The starting design is a nanobody that sits on its target, a HAD hydrolase-like protein from Flavobacterium sp., mainly through CDR3. All structures and binding outcomes here are computed predictions, not assay results.

Target: PNPIIFQHALDLAQAQKENSIMIGDCLEADVQGALDFGIDAVFFNPNKEISPKGIIEINHLLALKNYL

Starting nanobody: QVQLQESGGGLVQAGGSLKLSCTASGLTSSTNILGWFRQIARKKREFVASIEISDGSTNYLDSVKGRFIISRDDAKNTLYLQMNSLKPEDTAVYYCAALPFVRVGSGTLIITYWGQGTQVTVSS

The two are predicted to dock like this:
């Protein structure tokens, strides 16, 4: 993923990497892209598909409250 | 610049009530959720209650459901937490939170803004 989209989102929200977390259901584009850019990320995996080690995952959105 | 300021904390006897307020400034149109978290010393911050701005849907930590009521006043940009039937285990620093959601490609960037906290102490 193009890192410019992550920086643009932070700029628009007047946010920093430290108070931001990415959530997405695409490992490469959403999760790995955010991690490569330096933002914490959570994989939304409602179908409980196999995922790489070291990736935080949730299978329903209410679980996100545990990672804020 | 997003700023959140809590007020209304204090010392109260078990069984009593407090109403917390959080005034907000600088919130963006992308703010989706407002909420309250609390932190007991040396523990992780835990979720207490939230309200979704779009439809007013609320969510509560199970142990406070029926005792705490989250609400907001849009005209004043103020979030409230009415805390009833307080117990000593409710003692904590209470934080207001605002959570804008921003689309980034197919995913969502969630930003969390915190207030400075207000102490609630419930004595037995």

Residues are numbered sequentially along each chain, not by an antibody scheme. CDR3 runs alongside a target strand, with binder T108, I110 and T112 pairing backbone to backbone with target I23, I21 and N19. Binder V104 and L109 flank target M22, while S106 and G107 hydrogen-bond to target D30. In the framework, F37 and F47 rest on target L68 and K65.

## Mutant 1

Problem: Is G107V predicted to damage the interface?

Solution: Yes, binding likely suffers. G107 in CDR3 hydrogen-bonds through its backbone to target D30, and with valine no reliable pose emerges. The loop may need glycine's small size or flexibility here.

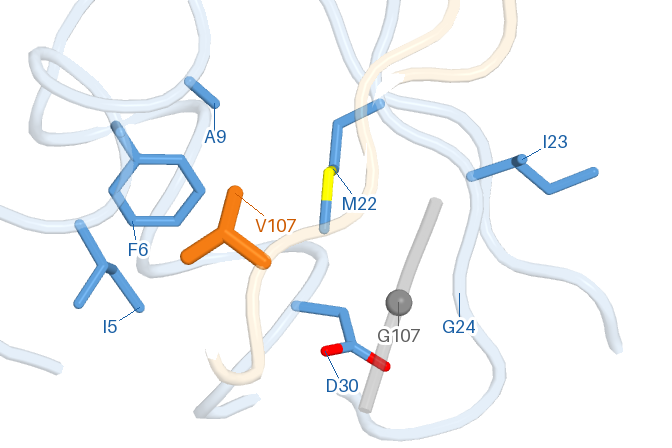
G107V laid onto the earlier design's pose near target M22 and D30, with the old side chain gray, the new one orange and target residues blue. Only one of the repeated predictions is pictured each time, with dashes for its possible hydrogen bonds; the text counts only contacts that most of the models share.

## Mutant 2

Problem: Should N59L/L109F be considered a predicted downgrade?

Solution: Yes, a large one. N59 in CDR2 only grazes target L62, whereas L109 in CDR3 nestles against target S20, M22 and I39. The mutant cannot be placed confidently, and this pair alone cannot show which edit is responsible.

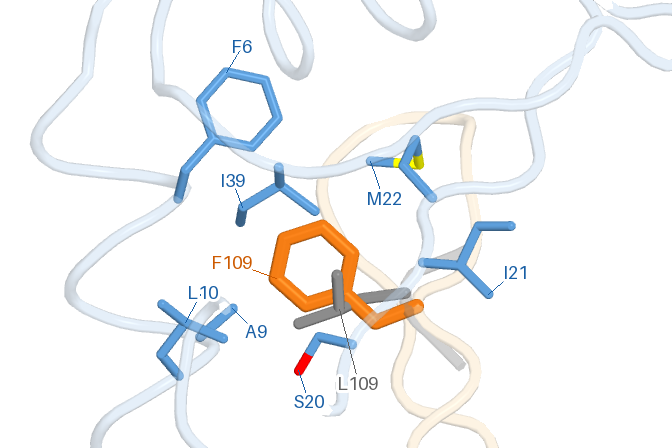
L109F with target S20, M22 and I39.

## Mutant 3

Problem: Does L109F alone improve predicted binding?

Solution: No, it is a big step backward. Leucine's fit against target S20, M22 and I39 gives way to an uncertain pose, so this edit is enough to account for the previous result. A rigid ring is probably the wrong shape for the site.

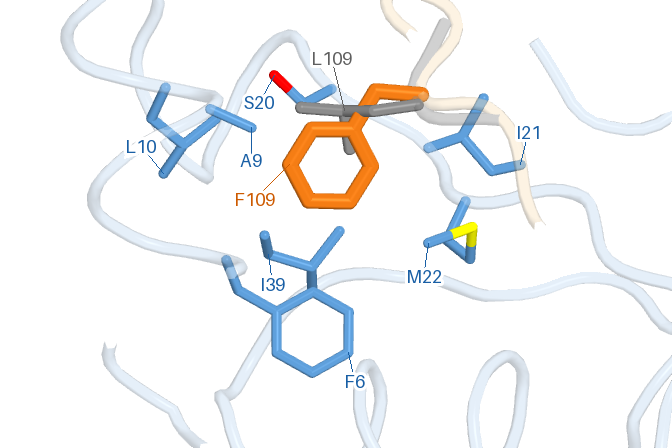
L109F beside target L10, S20, M22 and I39.

## Mutant 4

Problem: Does S106T hurt predicted binding?

Solution: No, it is essentially unchanged. Serine and threonine both carry a hydroxyl, and both hydrogen-bond from CDR3 to target D30. The extra methyl brings no evident gain, so S106 stays.

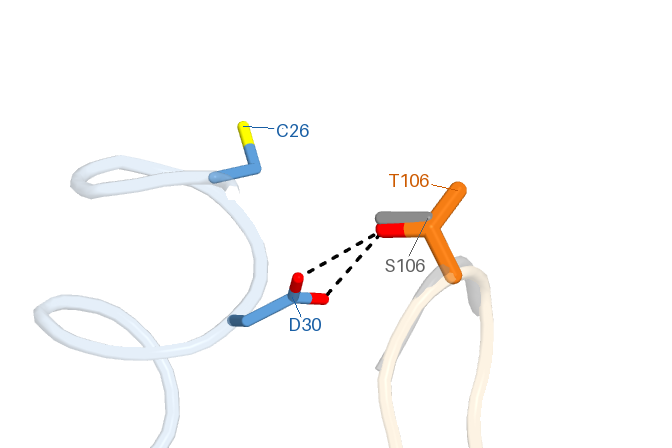
S106T near target C26 and D30.

## Mutant 5

Problem: Is I110V expected to weaken the interface?

Solution: No, it likely benefits binding, and it is carried forward. Like isoleucine, valine pairs with the backbone of target I21 and touches I21, I23 and L64. These unchanged contacts do not explain the gain, though a shorter branched side chain may fit more easily.

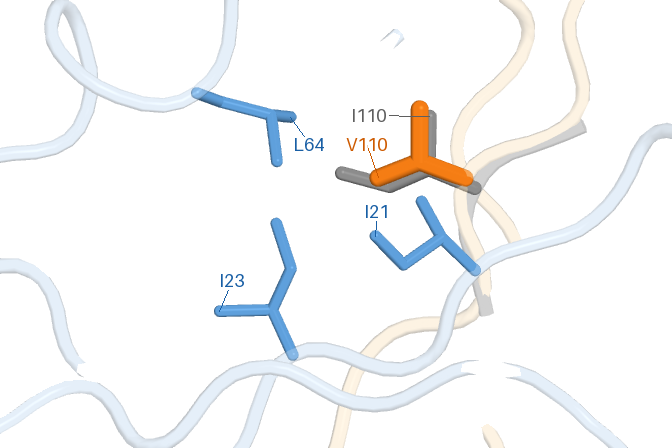
I110V with target I21, I23 and L64.

## Mutant 6

Problem: Is L109P a predicted downgrade from the best design so far?

Solution: Yes, a severe one. L109 packs against target S20, M22 and I39, while proline yields no trustworthy pose. Proline lacks leucine's reach and may also distort the paired stretch of CDR3.

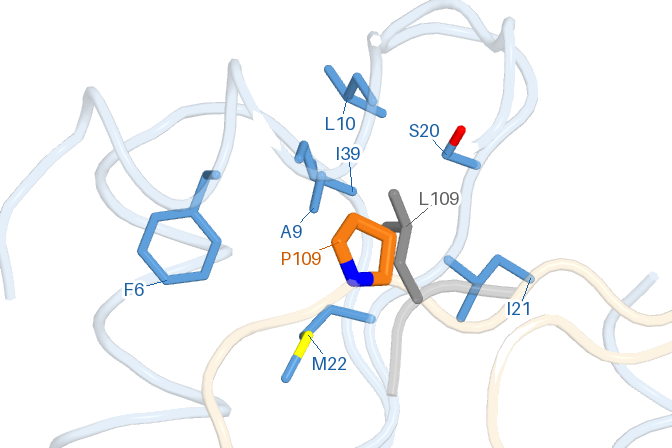
L109P near target S20, M22 and I39.

## Mutant 7

Problem: Is N59R/I111L a predicted improvement?

Solution: No, it is a major setback. Binder N59 now lies against target L62, and I111 in CDR3 against target A15, but the mutant has no dependable pose. Either a long, charged arginine or leucine's different branching could be the cause.

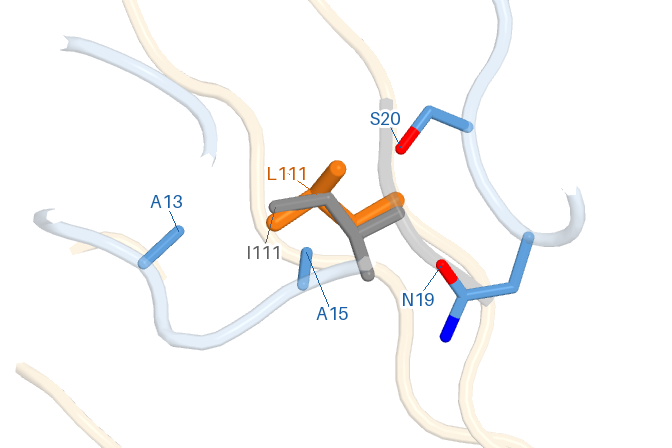
I111L near target A13, A15 and N19.

## Mutant 8

Problem: Does V104Y/V110I hurt modelled binding?

Solution: Yes, badly. V104 in CDR3 fits against target I5, F6, A9 and M22, and V110 against target I21, I23 and L64; after the edits, placement is uncertain. Since earlier designs dock with I110, the bulky tyrosine is the likelier culprit, although it is not tested alone.

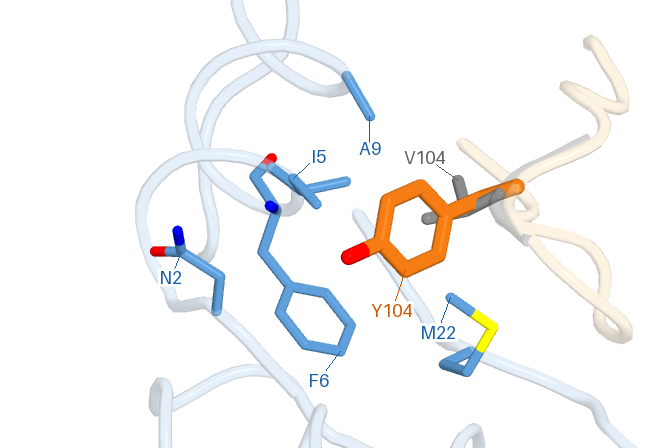
V104Y with target I5, F6, A9 and M22.

## Mutant 9

Problem: Is V110L predicted to damage the interface?

Solution: Yes, binding likely suffers greatly. Valine pairs with target I21 and packs beside I23 and L64, but leucine gives no convincing pose. Valine and isoleucine both branch at the beta carbon, which favors strands and may be what this position needs.

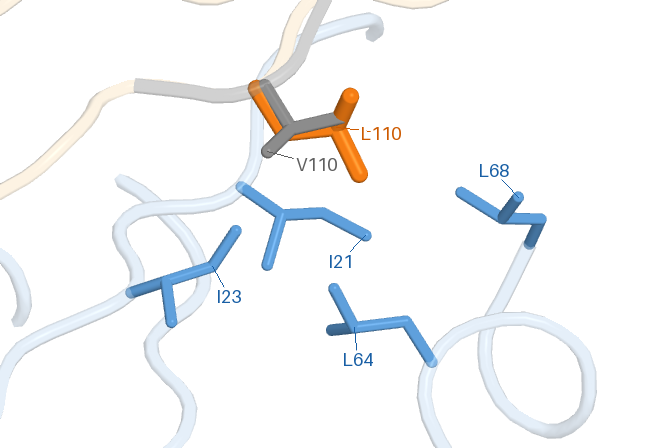
V110L with target I21, I23 and L64.

## Mutant 10

Problem: Should G107E count as a predicted downgrade?

Solution: Yes, a steep one. Glycine's backbone bonds to target D30, whereas the glutamate mutant cannot be reliably placed. Like valine, glutamate probably crowds the site, and it also brings negative charge toward an aspartate.

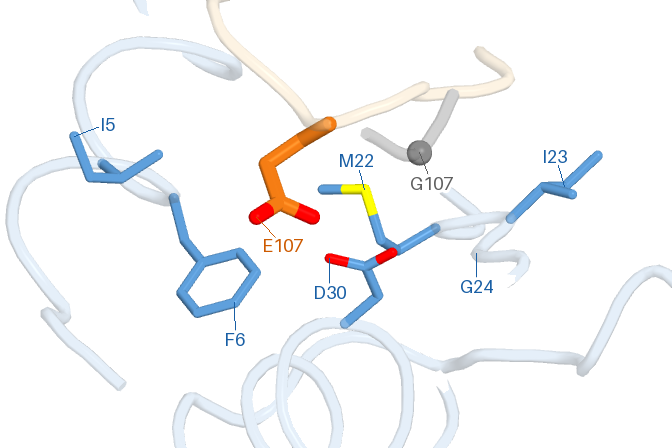
G107E near target F6, M22 and D30.

## Mutant 11

Problem: Does Y113F improve predicted binding?

Solution: Yes, and it joins I110V in the best design so far. Y113, at the end of CDR3, hydrogen-bonds to the backbone of target A13, while phenylalanine only brushes A13, Q14 and N19. The contacts do not explain the gain, but evidently that hydrogen bond is dispensable.

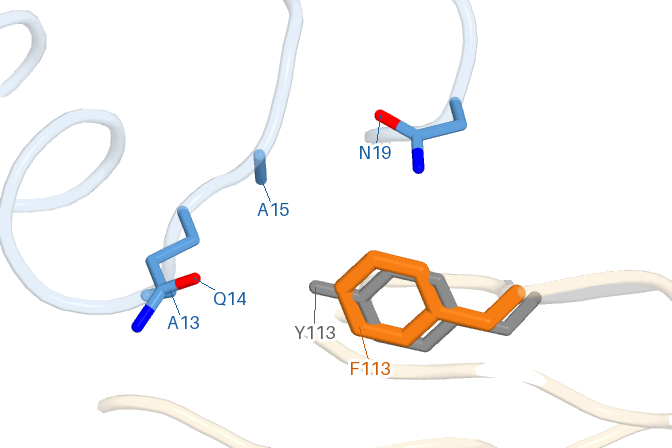
Y113F near target A13, Q14 and N19.

## Mutant 12

Problem: Does L99H/I111V hurt predicted binding?

Solution: No, it helps, and both CDR3 edits are kept. Binder 99 still skims target L68, and 111 still rests on target A15. Elsewhere, binder V102 and L109 gain contact with target A9, and L109 with L10, while V110 loses its packing against target I21. The loop may settle closer to the helix, but neither edit can be credited alone.

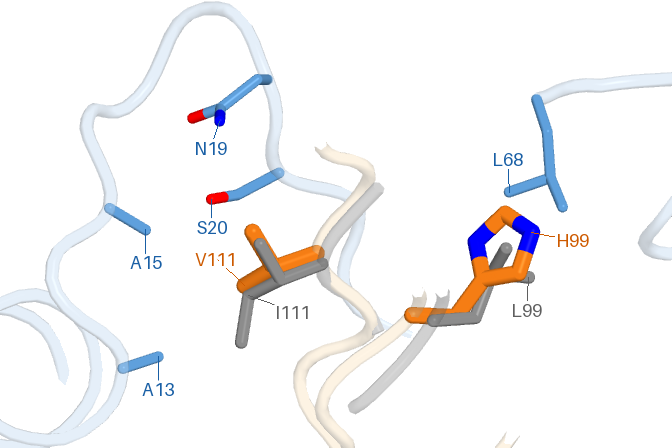
I111V and L99H with target A15 and L68.

## Mutant 13

Problem: Is V102L/L109E expected to weaken the interface?

Solution: Yes, binding likely suffers heavily. V102 in CDR3 touches target A9, and L109 sits among target A9, L10, S20, M22 and I39. The mutant has no credible pose. Burying a charge in this largely hydrophobic pocket is a plausible cause, though V102L may contribute.

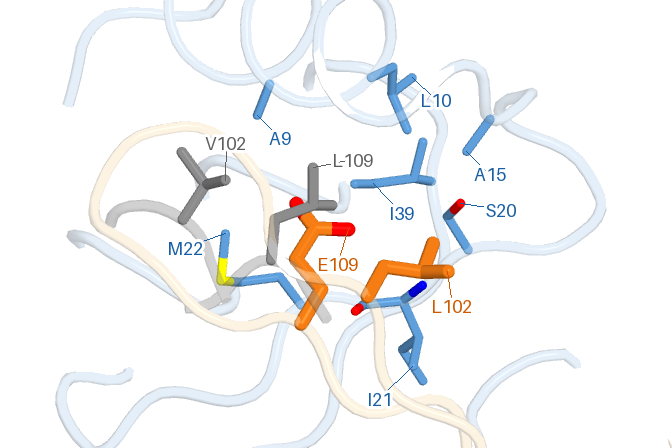
L109E and V102L near target A9, L10, M22 and I39.

## Mutant 14

Problem: Is S106K/T112V a predicted downgrade?

Solution: Yes, a large one. Despite its opposite charge, K106 hardly reaches target D30, and serine's hydrogen bond is lost. V112 keeps threonine's backbone bonds to target N19 and adds contact with L68. The loss at D30 is the more visible problem, but the edits are not separated.

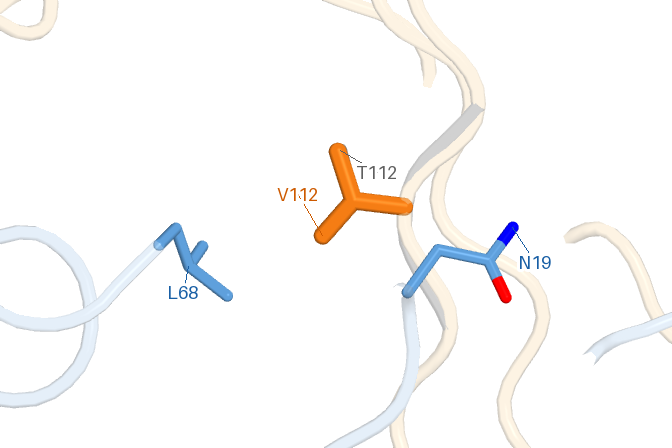
T112V with target N19 and L68.

## Mutant 15

Problem: Is G107L an improvement in modelled binding?

Solution: No, it is a long step backward. Leucine packs against target I5, F6, M22 and D30, but the backbone bond to D30 disappears. Binder V104 loses target F6, V102 loses A9 and F47 loses K65. New contacts, including binder F101 with target L64, do not compensate, suggesting that the side chain pushes the loop out of place.

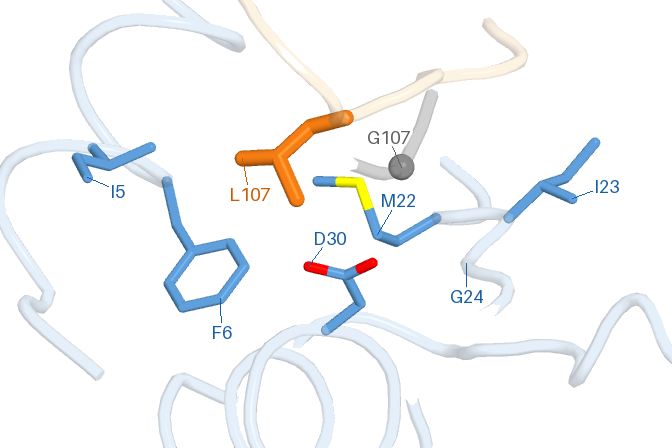
G107L with target I5, F6, M22 and D30.

## Mutant 16

Problem: Does V111I/F113Y hurt predicted binding?

Solution: Yes, it does. I111 touches target A15 as valine does, and Y113 regains hydrogen bonds to the backbone of target A13 and Q14. However, binder V102 and L109 both lose target A9. That helix packing may matter more than the restored bonds, though the two reversions cannot be weighed separately here.

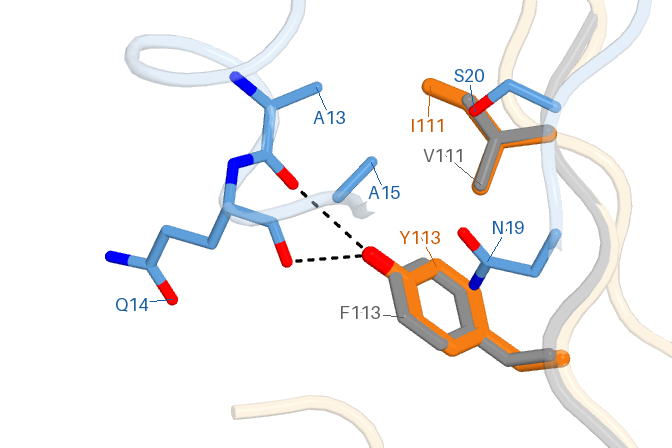
V111I and F113Y near target A13, Q14 and A15.

## Mutant 17

Problem: Is G107E/T112K predicted to damage the interface?

Solution: Yes, binding likely suffers severely. E107 touches target M22 and D30, trading glycine's backbone bond for like charges close together, and binder V104 loses target I5 and F6. K112 keeps the pairing with target N19, loses another hydrogen bond to it, and touches I21 and L68. G107E alone causes a large drop in an earlier design, so it is the main suspect.

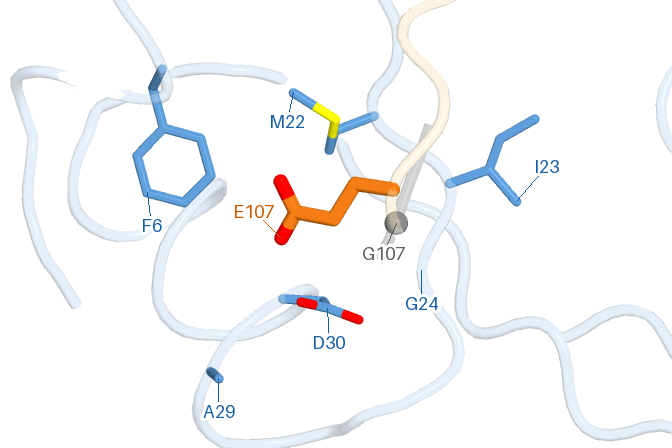
G107E near target F6, M22 and D30.

## Mutant 18

Problem: Should G107I be considered a predicted downgrade?

Solution: Yes, a sharp one. Isoleucine packs against target I5, F6 and M22 but gives up the backbone bond to D30. Binder V104 loses target F6 and M22, while F101 gains target I23 and L64. The new side chain seems to compete with V104 for the same surface.

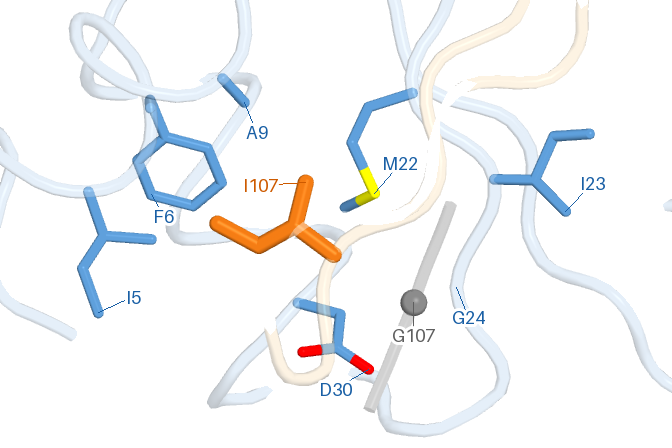
G107I with target I5, F6, M22 and D30.

## Mutant 19

Problem: Does N59L improve predicted binding?

Solution: No, it is on par, so N59 stays. Asparagine and leucine both rest against target L62 from CDR2, and the more hydrophobic contact brings no clear benefit. This supports L109F as the cause of the drop in mutant 2.

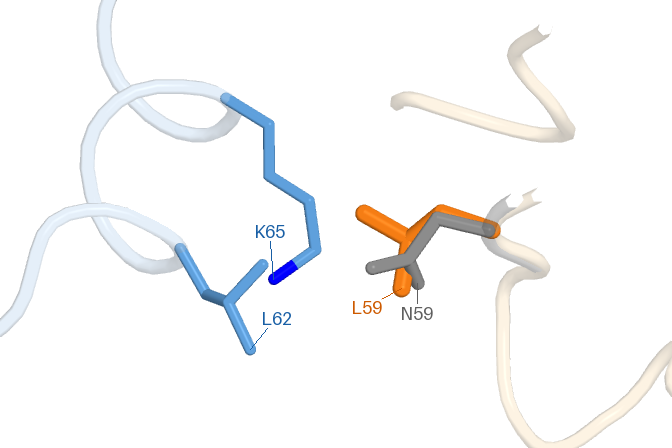
N59L near target L62 and K65.

## What the target wants

The best design overall is mutant 12, carrying L99H/I110V/I111V/Y113F. Its interface is modelled with confidence, and it is predicted to bind far better than the start.

Final nanobody: QVQLQESGGGLVQAGGSLKLSCTASGLTSSTNILGWFRQIARKKREFVASIEISDGSTNYLDSVKGRFIISRDDAKNTLYLQMNSLKPEDTAVYYCAAHPFVRVGSGTLVVTFWGQGTQVTVSS

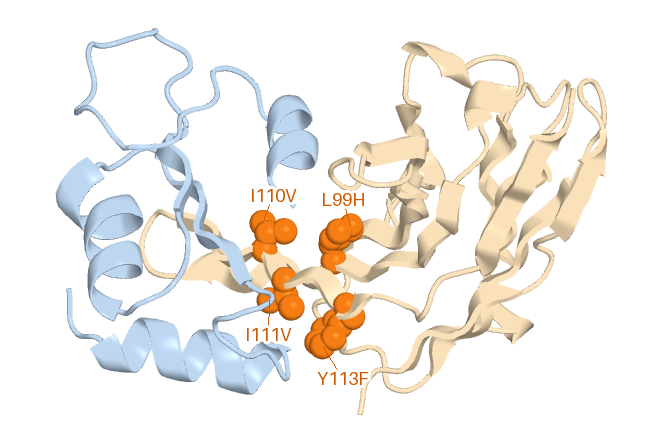
The whole final complex, with the target pale blue, the binder pale orange and side chains that differ from the start as orange spheres.

The predictions favor a CDR3 that extends the target's sheet, with binder 108, 110 and 112 paired to target I23, I21 and N19. Along this stretch they prefer compact, beta-branched side chains: valine over isoleucine at 110, and both well over leucine. Valine at 111 is favored alongside H99, though neither is tested alone, and phenylalanine beats tyrosine at 113.

Against the target helix and M22, the predictions favor leucine at binder 109, with valines retained at 102 and 104. Beside target D30, they favor glycine at 107 and a small hydroxyl side chain at 106. Position 59 accepts asparagine or leucine.

The clearest things to avoid are a side chain at 107, a ring at 109 and leucine at 110. Glutamate at 109, tyrosine at 104 and lysine at 106 are also suspect, though each appears only in a pair. In these models, adding contacts with larger side chains matters less than keeping the loop closely seated.